# Designing an antibody Fv against a FeoA family protein

The target was a FeoA family protein from Cytophagales.

Target sequence: MSNSRFTADMATPHQKMEIQDIQNSDIAVKLLEMGFMPGKTLTLLYIAPLGDPLAFQLGDSMIALRKKEAQMVGVSHMKLVVQ

Starting Fv, each chain numbered sequentially: VH: QVQLVQSGAEVKKPGASVKVSCKASGYNFTNSIISWVRQAPGQGLEWMGVIFGNGIPFYAQKLQGRVTMTTDTSTSTAYMELRSLRSDDTAVYYCARFYETGLDVWGQGTTVTVSS VL: DIQMTQSPSSLSASVGDRVTITCRASEDIGSYLSWYQQKPGKAPKLLIYAASTLQTGVPSRFSGSGSGTDFTLTISSLQPEDFATYYCQQVYIGETFGQGTKLEIK

Every structure and every effect on binding described here was predicted by computation, not measured.

## CDR-L3 and CDR-H2 along the Tyr46 strand

The first design, VL Gly94→Phe, came out far behind the starting Fv, its parent, in the prediction. In the parent, this CDR-L3 glycine made a backbone-to-backbone hydrogen bond with target Ile47. With phenylalanine, the complex could not be placed reliably. Backbones must approach closely to pair like this, which probably left no room for a ring.

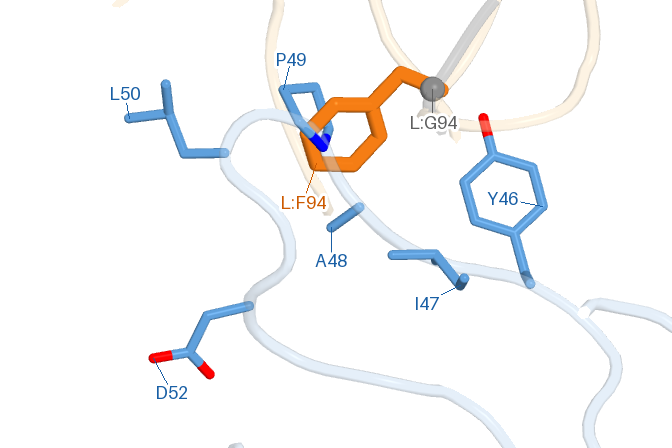
VL Gly94→Phe superimposed on the parent's pose near target Tyr46 to Leu50 and Asp52, with the old residue gray, the new one orange and the target's residues blue. Throughout, dashed lines are the polar contacts of just the one model drawn; the text counts only contacts that most of the models share.

VH Val50→Arg also finished far behind in the prediction. The valine, in CDR-H2, had rested against target Tyr46, and the arginine design yielded no dependable binding arrangement. A long, charged side chain was probably hard to accommodate where a compact hydrophobic one had met the ring.

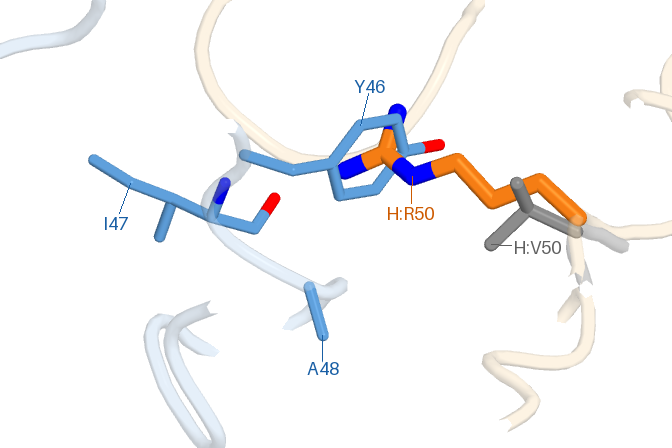
VH Val50→Arg superimposed on the parent's pose beside target Tyr46, Ile47 and Ala48.

With VL Gly94→Ala, the design came out far behind its parent. Alanine adds only a methyl group, yet the modelled complex became uncertain here too. This suggested that the hydrogen bond to target Ile47 depended on glycine itself, either for its lack of a side chain or for the unusual backbone angles it allows.

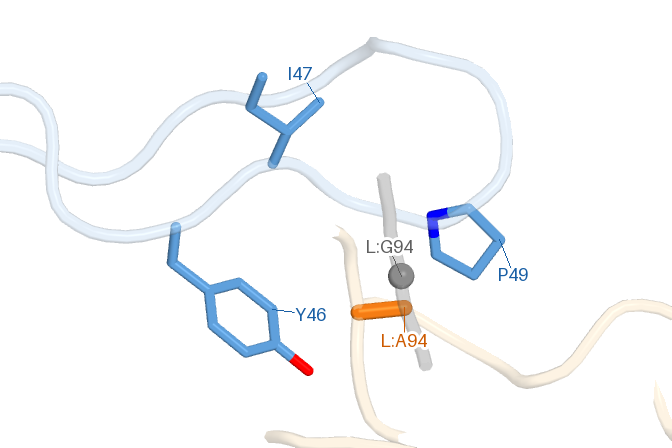
VL Gly94→Ala with target Tyr46, Ile47 and Pro49.

VH Phe52→Met came out ahead in the prediction and became the parent. The CDR-H2 phenylalanine had lain against target Tyr46, Ala55 and Met62, and methionine kept the same partners. Its flexible chain may have settled more easily on this hydrophobic patch in this setting, but the contacts alone did not explain the gain.

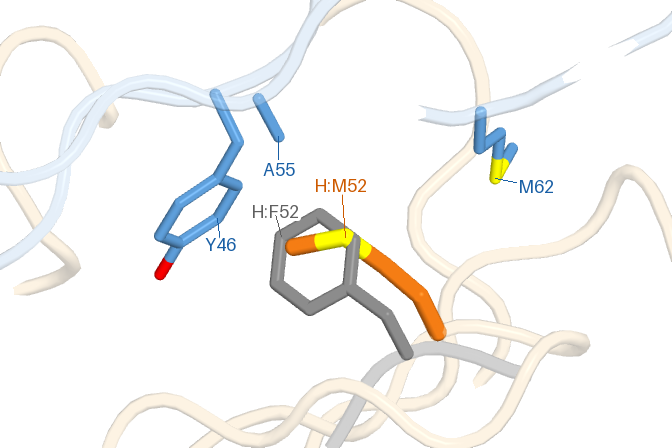
VH Phe52→Met against target Tyr46, Ala55 and Met62.

## CDR-H1, CDR-H3 and the light-chain loops

The combination VH Ser32→Asp + VH Ile33→Val + VH Glu100→Asp + VL Tyr32→Lys fell far behind in the prediction. In the parent, VH Ser32 had grazed target Met62, and VH Ile33 had packed against target Leu45 and Met62. VH Glu100 had lain against target His14 and hydrogen-bonded to it through its own backbone. VL Tyr32 had both packed and hydrogen-bonded with target Thr12 and Pro13, reaching the proline's backbone. The new design had no trustworthy placement, and the loss could not be assigned to any one substitution.

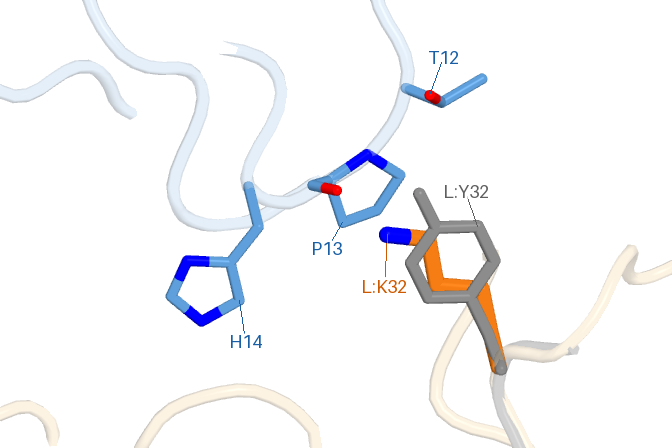
VL Tyr32→Lys superimposed on the parent's pose near target Thr12, Pro13 and His14.

VH Asn31→Thr came out about level with the parent and was not kept. In the starting Fv, this CDR-H1 asparagine had hydrogen-bonded to the backbone of target Asp60, but in the current parent it only brushed target Gln57, Asp60 and Met62. Threonine still brushed Gln57 and Met62, so one small polar residue apparently served as well as another at this edge.

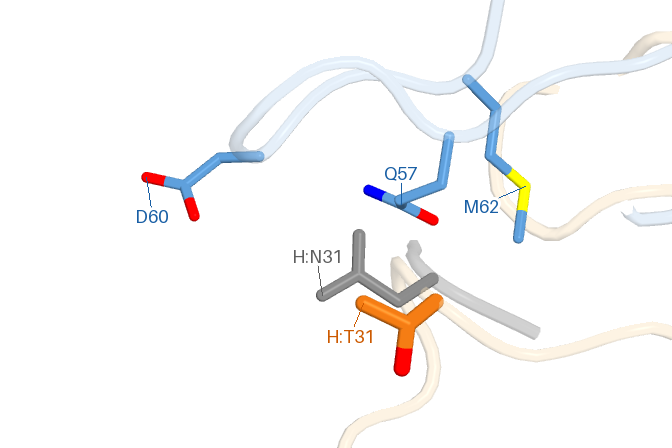
VH Asn31→Thr near target Gln57, Asp60 and Met62.

The prediction put VH Thr101→Ile far behind the parent. The CDR-H3 threonine had packed against target His14, and with isoleucine no clear binding mode emerged. Trading a hydroxyl for more hydrocarbon may have been awkward in the loop as it then stood, though without a reliable structure the cause remained open.

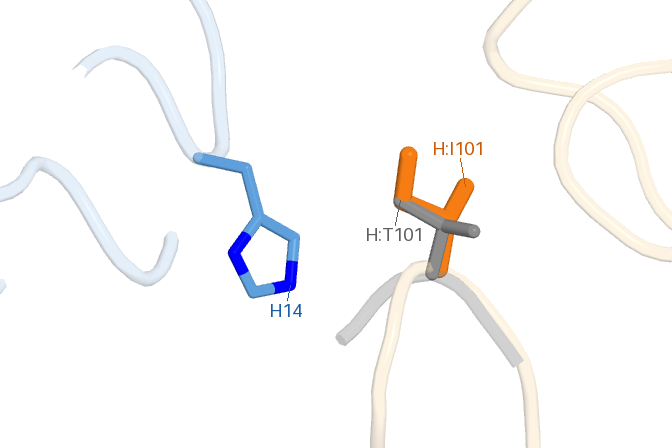
VH Thr101→Ile superimposed on the parent's pose beside target His14.

VH Phe98→Gly came out far behind as well. This CDR-H3 ring had pressed against target Tyr46, and without it the Fv's position on the target was uncertain. Glycine both removes packing surface and loosens a loop, and either effect could have undermined the enclosure around the tyrosine.

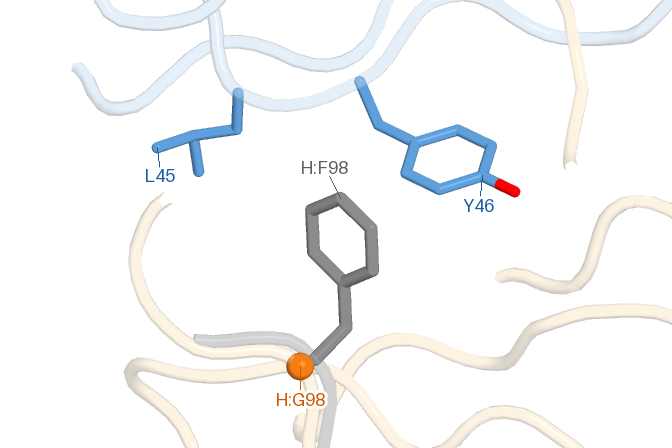
VH Phe98→Gly superimposed on the parent's pose near target Leu45 and Tyr46.

VL Gly94→Phe, now made in the parent carrying VH Met52, again landed far behind in the prediction. The glycine's backbone bond to target Ile47 gave way to a complex with no settled geometry. The change in CDR-H2 had evidently not made CDR-L3 more tolerant of bulk.

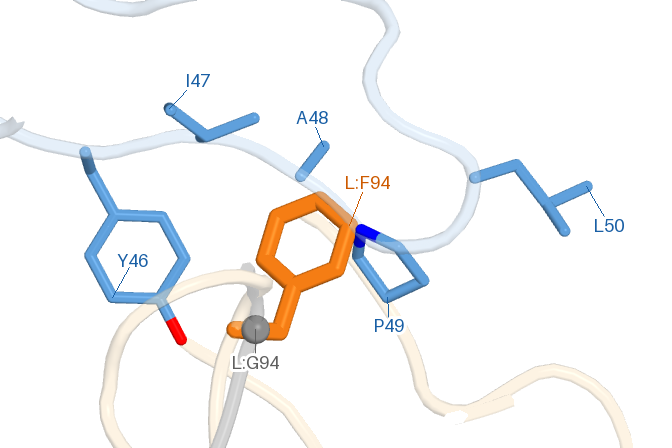
VL Gly94→Phe superimposed on the parent's pose along target Tyr46 to Leu50.

## The heavy-chain loops around Met62 and His14

VH Pro57→Thr came out far ahead in the prediction and was carried forward as the parent. Neither proline nor threonine at this CDR-H2 position made a lasting contact with the target. The neighbouring VH Ile56, however, gained packing against target Met62. Proline restricts the backbone, so replacing it may have let the loop lay that isoleucine more fully on the hydrophobic surface. A residue can matter through how it positions its neighbours.

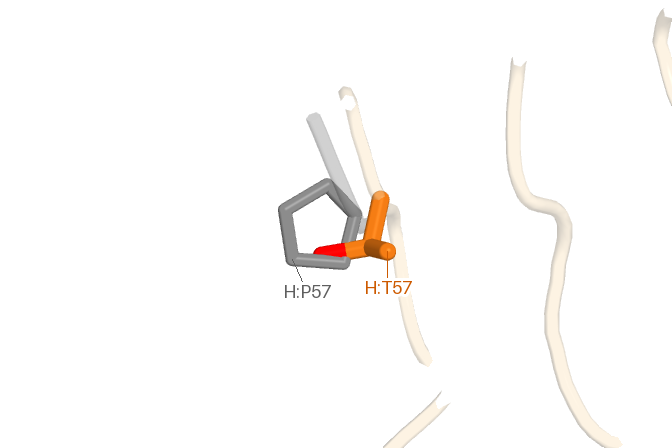
VH Pro57→Thr, with no target residue close enough to be drawn.

VH Ile33→Val left the design behind its new parent in the prediction. Isoleucine had reached from CDR-H1 to both target Leu45 and Met62, whereas valine made only a glancing contact with Met62. The two side chains differ by a single carbon, and that extra reach seemed to be what the patch rewarded.

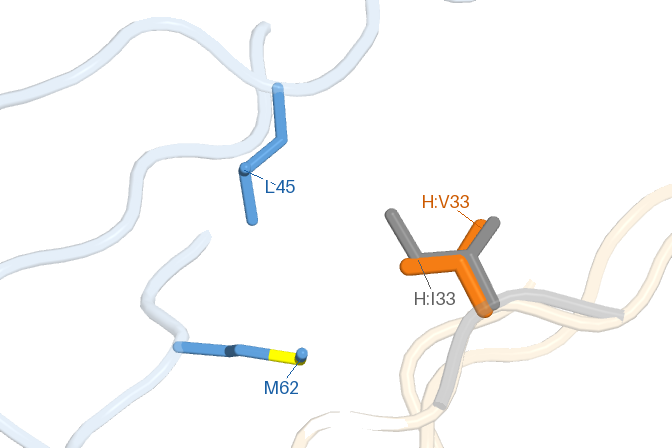
VH Ile33→Val near target Leu45 and Met62.

With VH Glu100→His, the design came out far behind. Glutamate had packed against target His14, but the new histidine scarcely met it, and VH Ile33 also lost its contact with target Leu45. A flexible, acidic side chain plausibly suited the target's imidazole better than a second ring did, and the disturbance appeared to spread beyond CDR-H3.

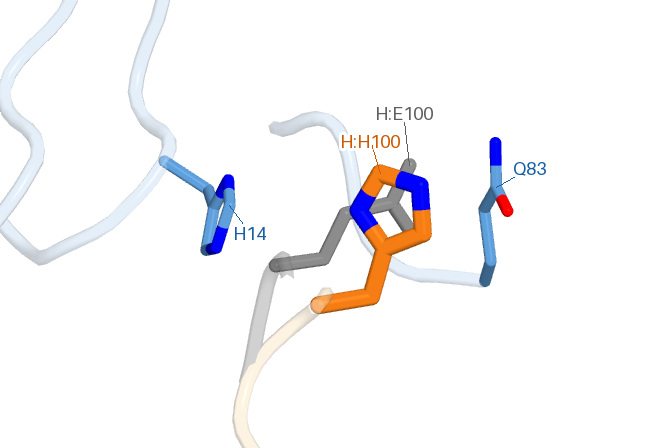
VH Glu100→His with target His14 and Gln83.

VH Asn31→Val ended up behind the parent in the prediction. Of asparagine's light contacts with target Gln57, Asp60 and Met62, valine retained only the one with Met62. Valine is shaped much like the threonine tolerated earlier but lacks its hydroxyl, which suggested a preference for polarity at this rim, although the two were tried in different parents.

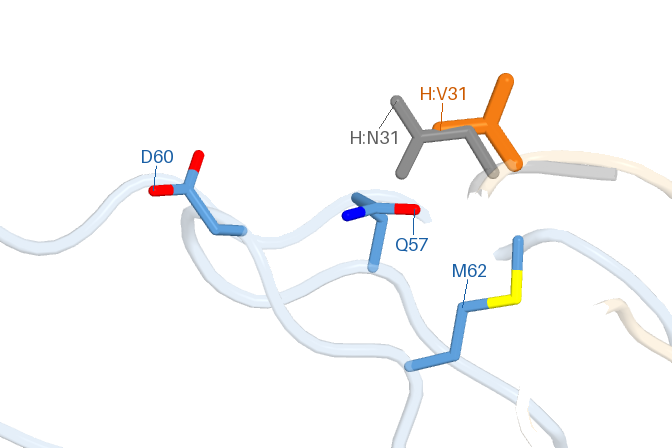
VH Asn31→Val near target Gln57, Asp60 and Met62.

## Across the VH and VL faces

VH Asn31→Leu + VH Asn54→Ile + VH Phe58→Tyr + VL Gly94→Met came out far behind in the prediction. Besides the rim contacts of VH Asn31, the parent had a hydrogen bond from VH Asn54 to the backbone of target Met62, which an isoleucine side chain cannot make. VH Phe58 had spread across target Tyr46, Ala48, Pro53 and Ala55. No credible complex was obtained for the new design. Losing VL Gly94, the partner of target Ile47, might have been enough, given the earlier substitutions there, but the effects could not be separated.

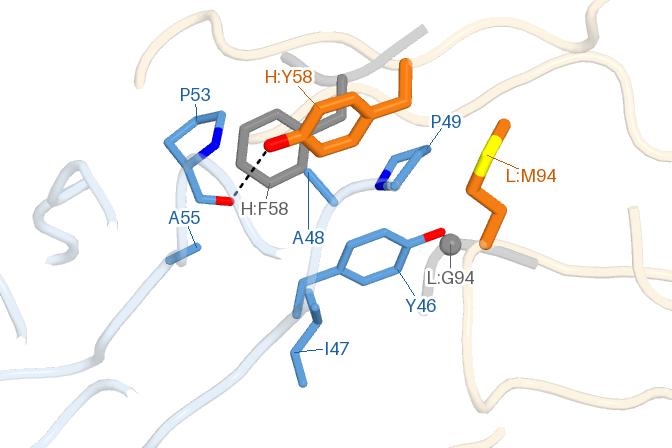
VH Phe58→Tyr and VL Gly94→Met with target Tyr46 to Pro49, Pro53 and Ala55.

VL Ile93→Val made no real difference to the prediction, and the parent was retained. Both side chains sat against target Ile47 and Pro49. The same shortening that had cost packing at VH Ile33 was tolerated here in CDR-L3, presumably because valine could still reach both partners.

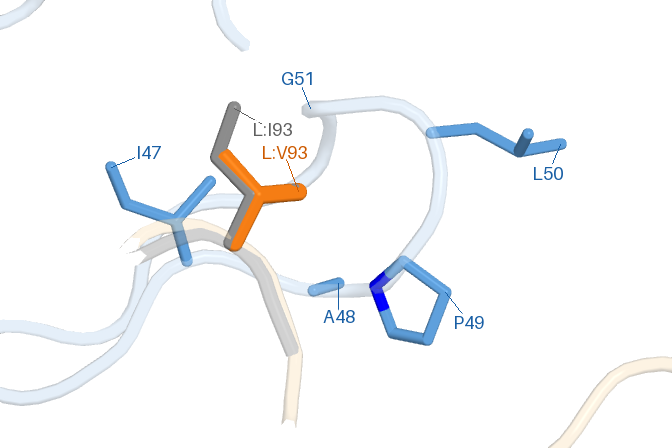
VL Ile93→Val beside target Ile47 to Gly51.

The design carrying VH Val50→Trp + VH Ile56→Leu + VH Phe98→Met + VH Glu100→Ala finished far behind in the prediction. VH Val50 and VH Phe98 had both met target Tyr46, VH Ile56 had covered target Met62, Ile63 and Ala64, and VH Glu100 had lain against target His14. With all of them altered, the docking was unreliable. Crowding by tryptophan and lost contact at alanine were both plausible causes, but neither was tested alone.

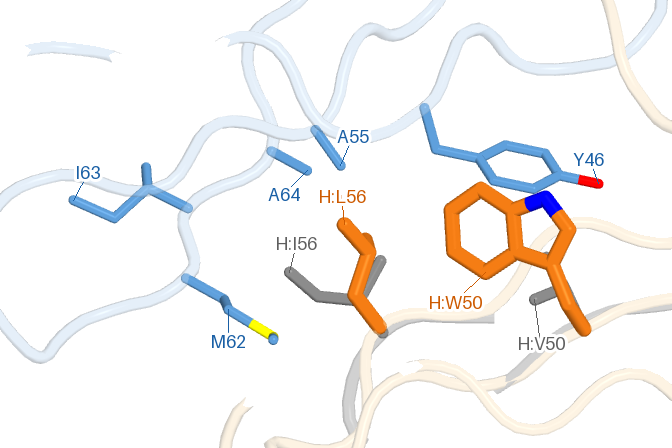
VH Ile56→Leu and VH Val50→Trp superimposed on the parent's pose near target Tyr46, Ala55 and Met62 to Ala64.

VH Met52→Phe + VH Thr101→Asp + VL Gly30→Asp + VL Tyr32→Trp came out far behind the parent. Some contacts grew: VH Phe52 added target Pro53 and Ala64 to methionine's partners, and VH Asp101 packed and hydrogen-bonded with target His14, which threonine had only skimmed in this parent. VL Asp30, like the glycine, made no steady contact.

VL Trp32, however, lay against target His14 and gave up tyrosine's hydrogen bonds and packing at target Thr12 and Pro13. Elsewhere, VH Ile33 lost target Leu45, VH Ile56 lost target Met62, and VH Gln61 lost target Leu50. Together the substitutions seemed to shift the Fv, giving up more than the new contacts returned.

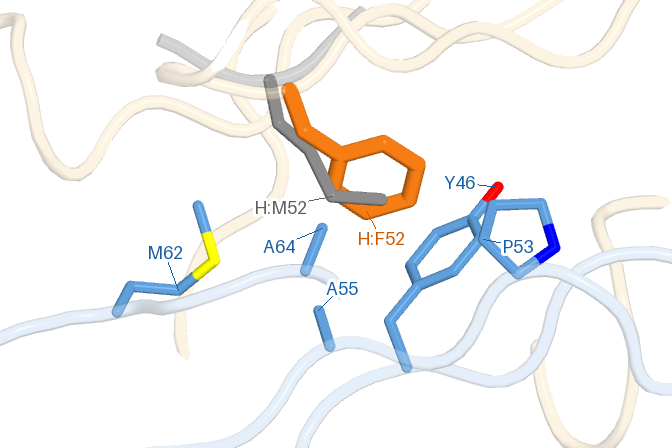
VH Met52→Phe with target Tyr46, Pro53, Ala55, Met62 and Ala64, the parent superimposed on the new pose.

VH Met52→Phe + VH Thr101→Ile + VH Gly102→Arg + VL Gly30→Lys came out ahead in the prediction and replaced the parent. VH Phe52 kept methionine's contacts with target Tyr46, Ala55 and Met62 and added Leu45. VH Ile101 packed against target Pro13 in place of threonine's faint contact with His14. VL Lys30 just reached target Thr12, while VH Arg102 made no stable contact. Packing against target Met62 was gained by VH Asn54 and lost by VH Ile33.

The added hydrophobic contacts may have helped, but no single substitution could be credited. VH Ile101 alone had fallen far behind in an earlier parent, and VH Phe52 had once trailed methionine, so their value apparently depended on the surrounding residues.

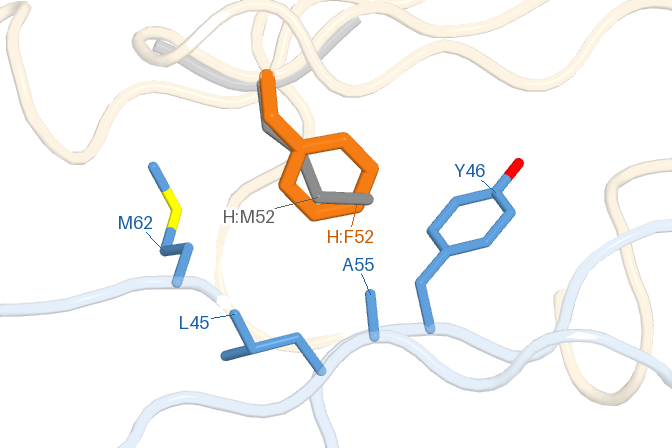
VH Met52→Phe against target Leu45, Tyr46, Ala55 and Met62.

## The interface as a whole

This last design was the best overall, far ahead of the starting Fv in the prediction and with a confidently modelled interface. It carried VH Pro57→Thr + VH Thr101→Ile + VH Gly102→Arg + VL Gly30→Lys, with VH position 52 back at its original phenylalanine.

Its sequence was: VH: QVQLVQSGAEVKKPGASVKVSCKASGYNFTNSIISWVRQAPGQGLEWMGVIFGNGITFYAQKLQGRVTMTTDTSTSTAYMELRSLRSDDTAVYYCARFYEIRLDVWGQGTTVTVSS VL: DIQMTQSPSSLSASVGDRVTITCRASEDIKSYLSWYQQKPGKAPKLLIYAASTLQTGVPSRFSGSGSGTDFTLTISSLQPEDFATYYCQQVYIGETFGQGTKLEIK

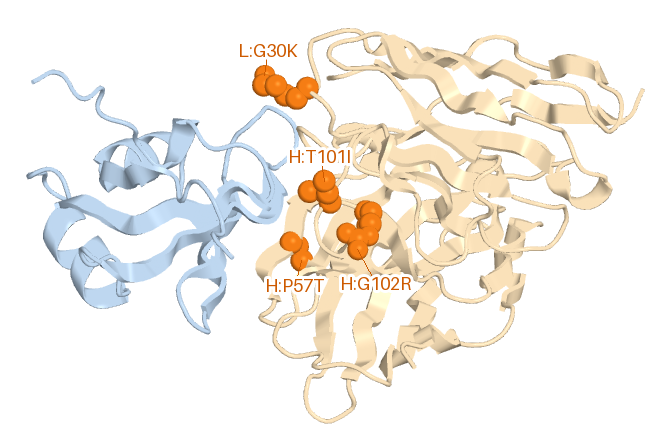
The whole final complex, with the target pale blue, the Fv pale orange and the side chains that differ from the start shown as orange spheres.

The predictions favored a binder that enclosed target Tyr46 with a compact VH Val50, the rings of VH Phe58 and VH Phe98, and phenylalanine or methionine at VH 52, while VL Glu95 hydrogen-bonded to it. Next door, target Ile47 called for the backbone of VL Gly94, with isoleucine or valine at VL 93 covering target Ile47 and Pro49. The patch formed by target Leu45 and Met62 to Ala64 suited the full reach of VH Ile33 and VH Ile56, helped by threonine rather than proline at VH 57, with VH Asn54 bonding to the target's backbone.

At the edges, the favored designs kept VL Tyr32 on target Thr12 and Pro13, VH Glu100 against target His14, and a small polar residue at VH 31. The predictions argued against any of the side chains tried at VL 94, arginine at VH 50, removing the ring at VH 98, shortening VH Ile33, and histidine at VH 100. Isoleucine at VH 101 was favored only in combination with other substitutions.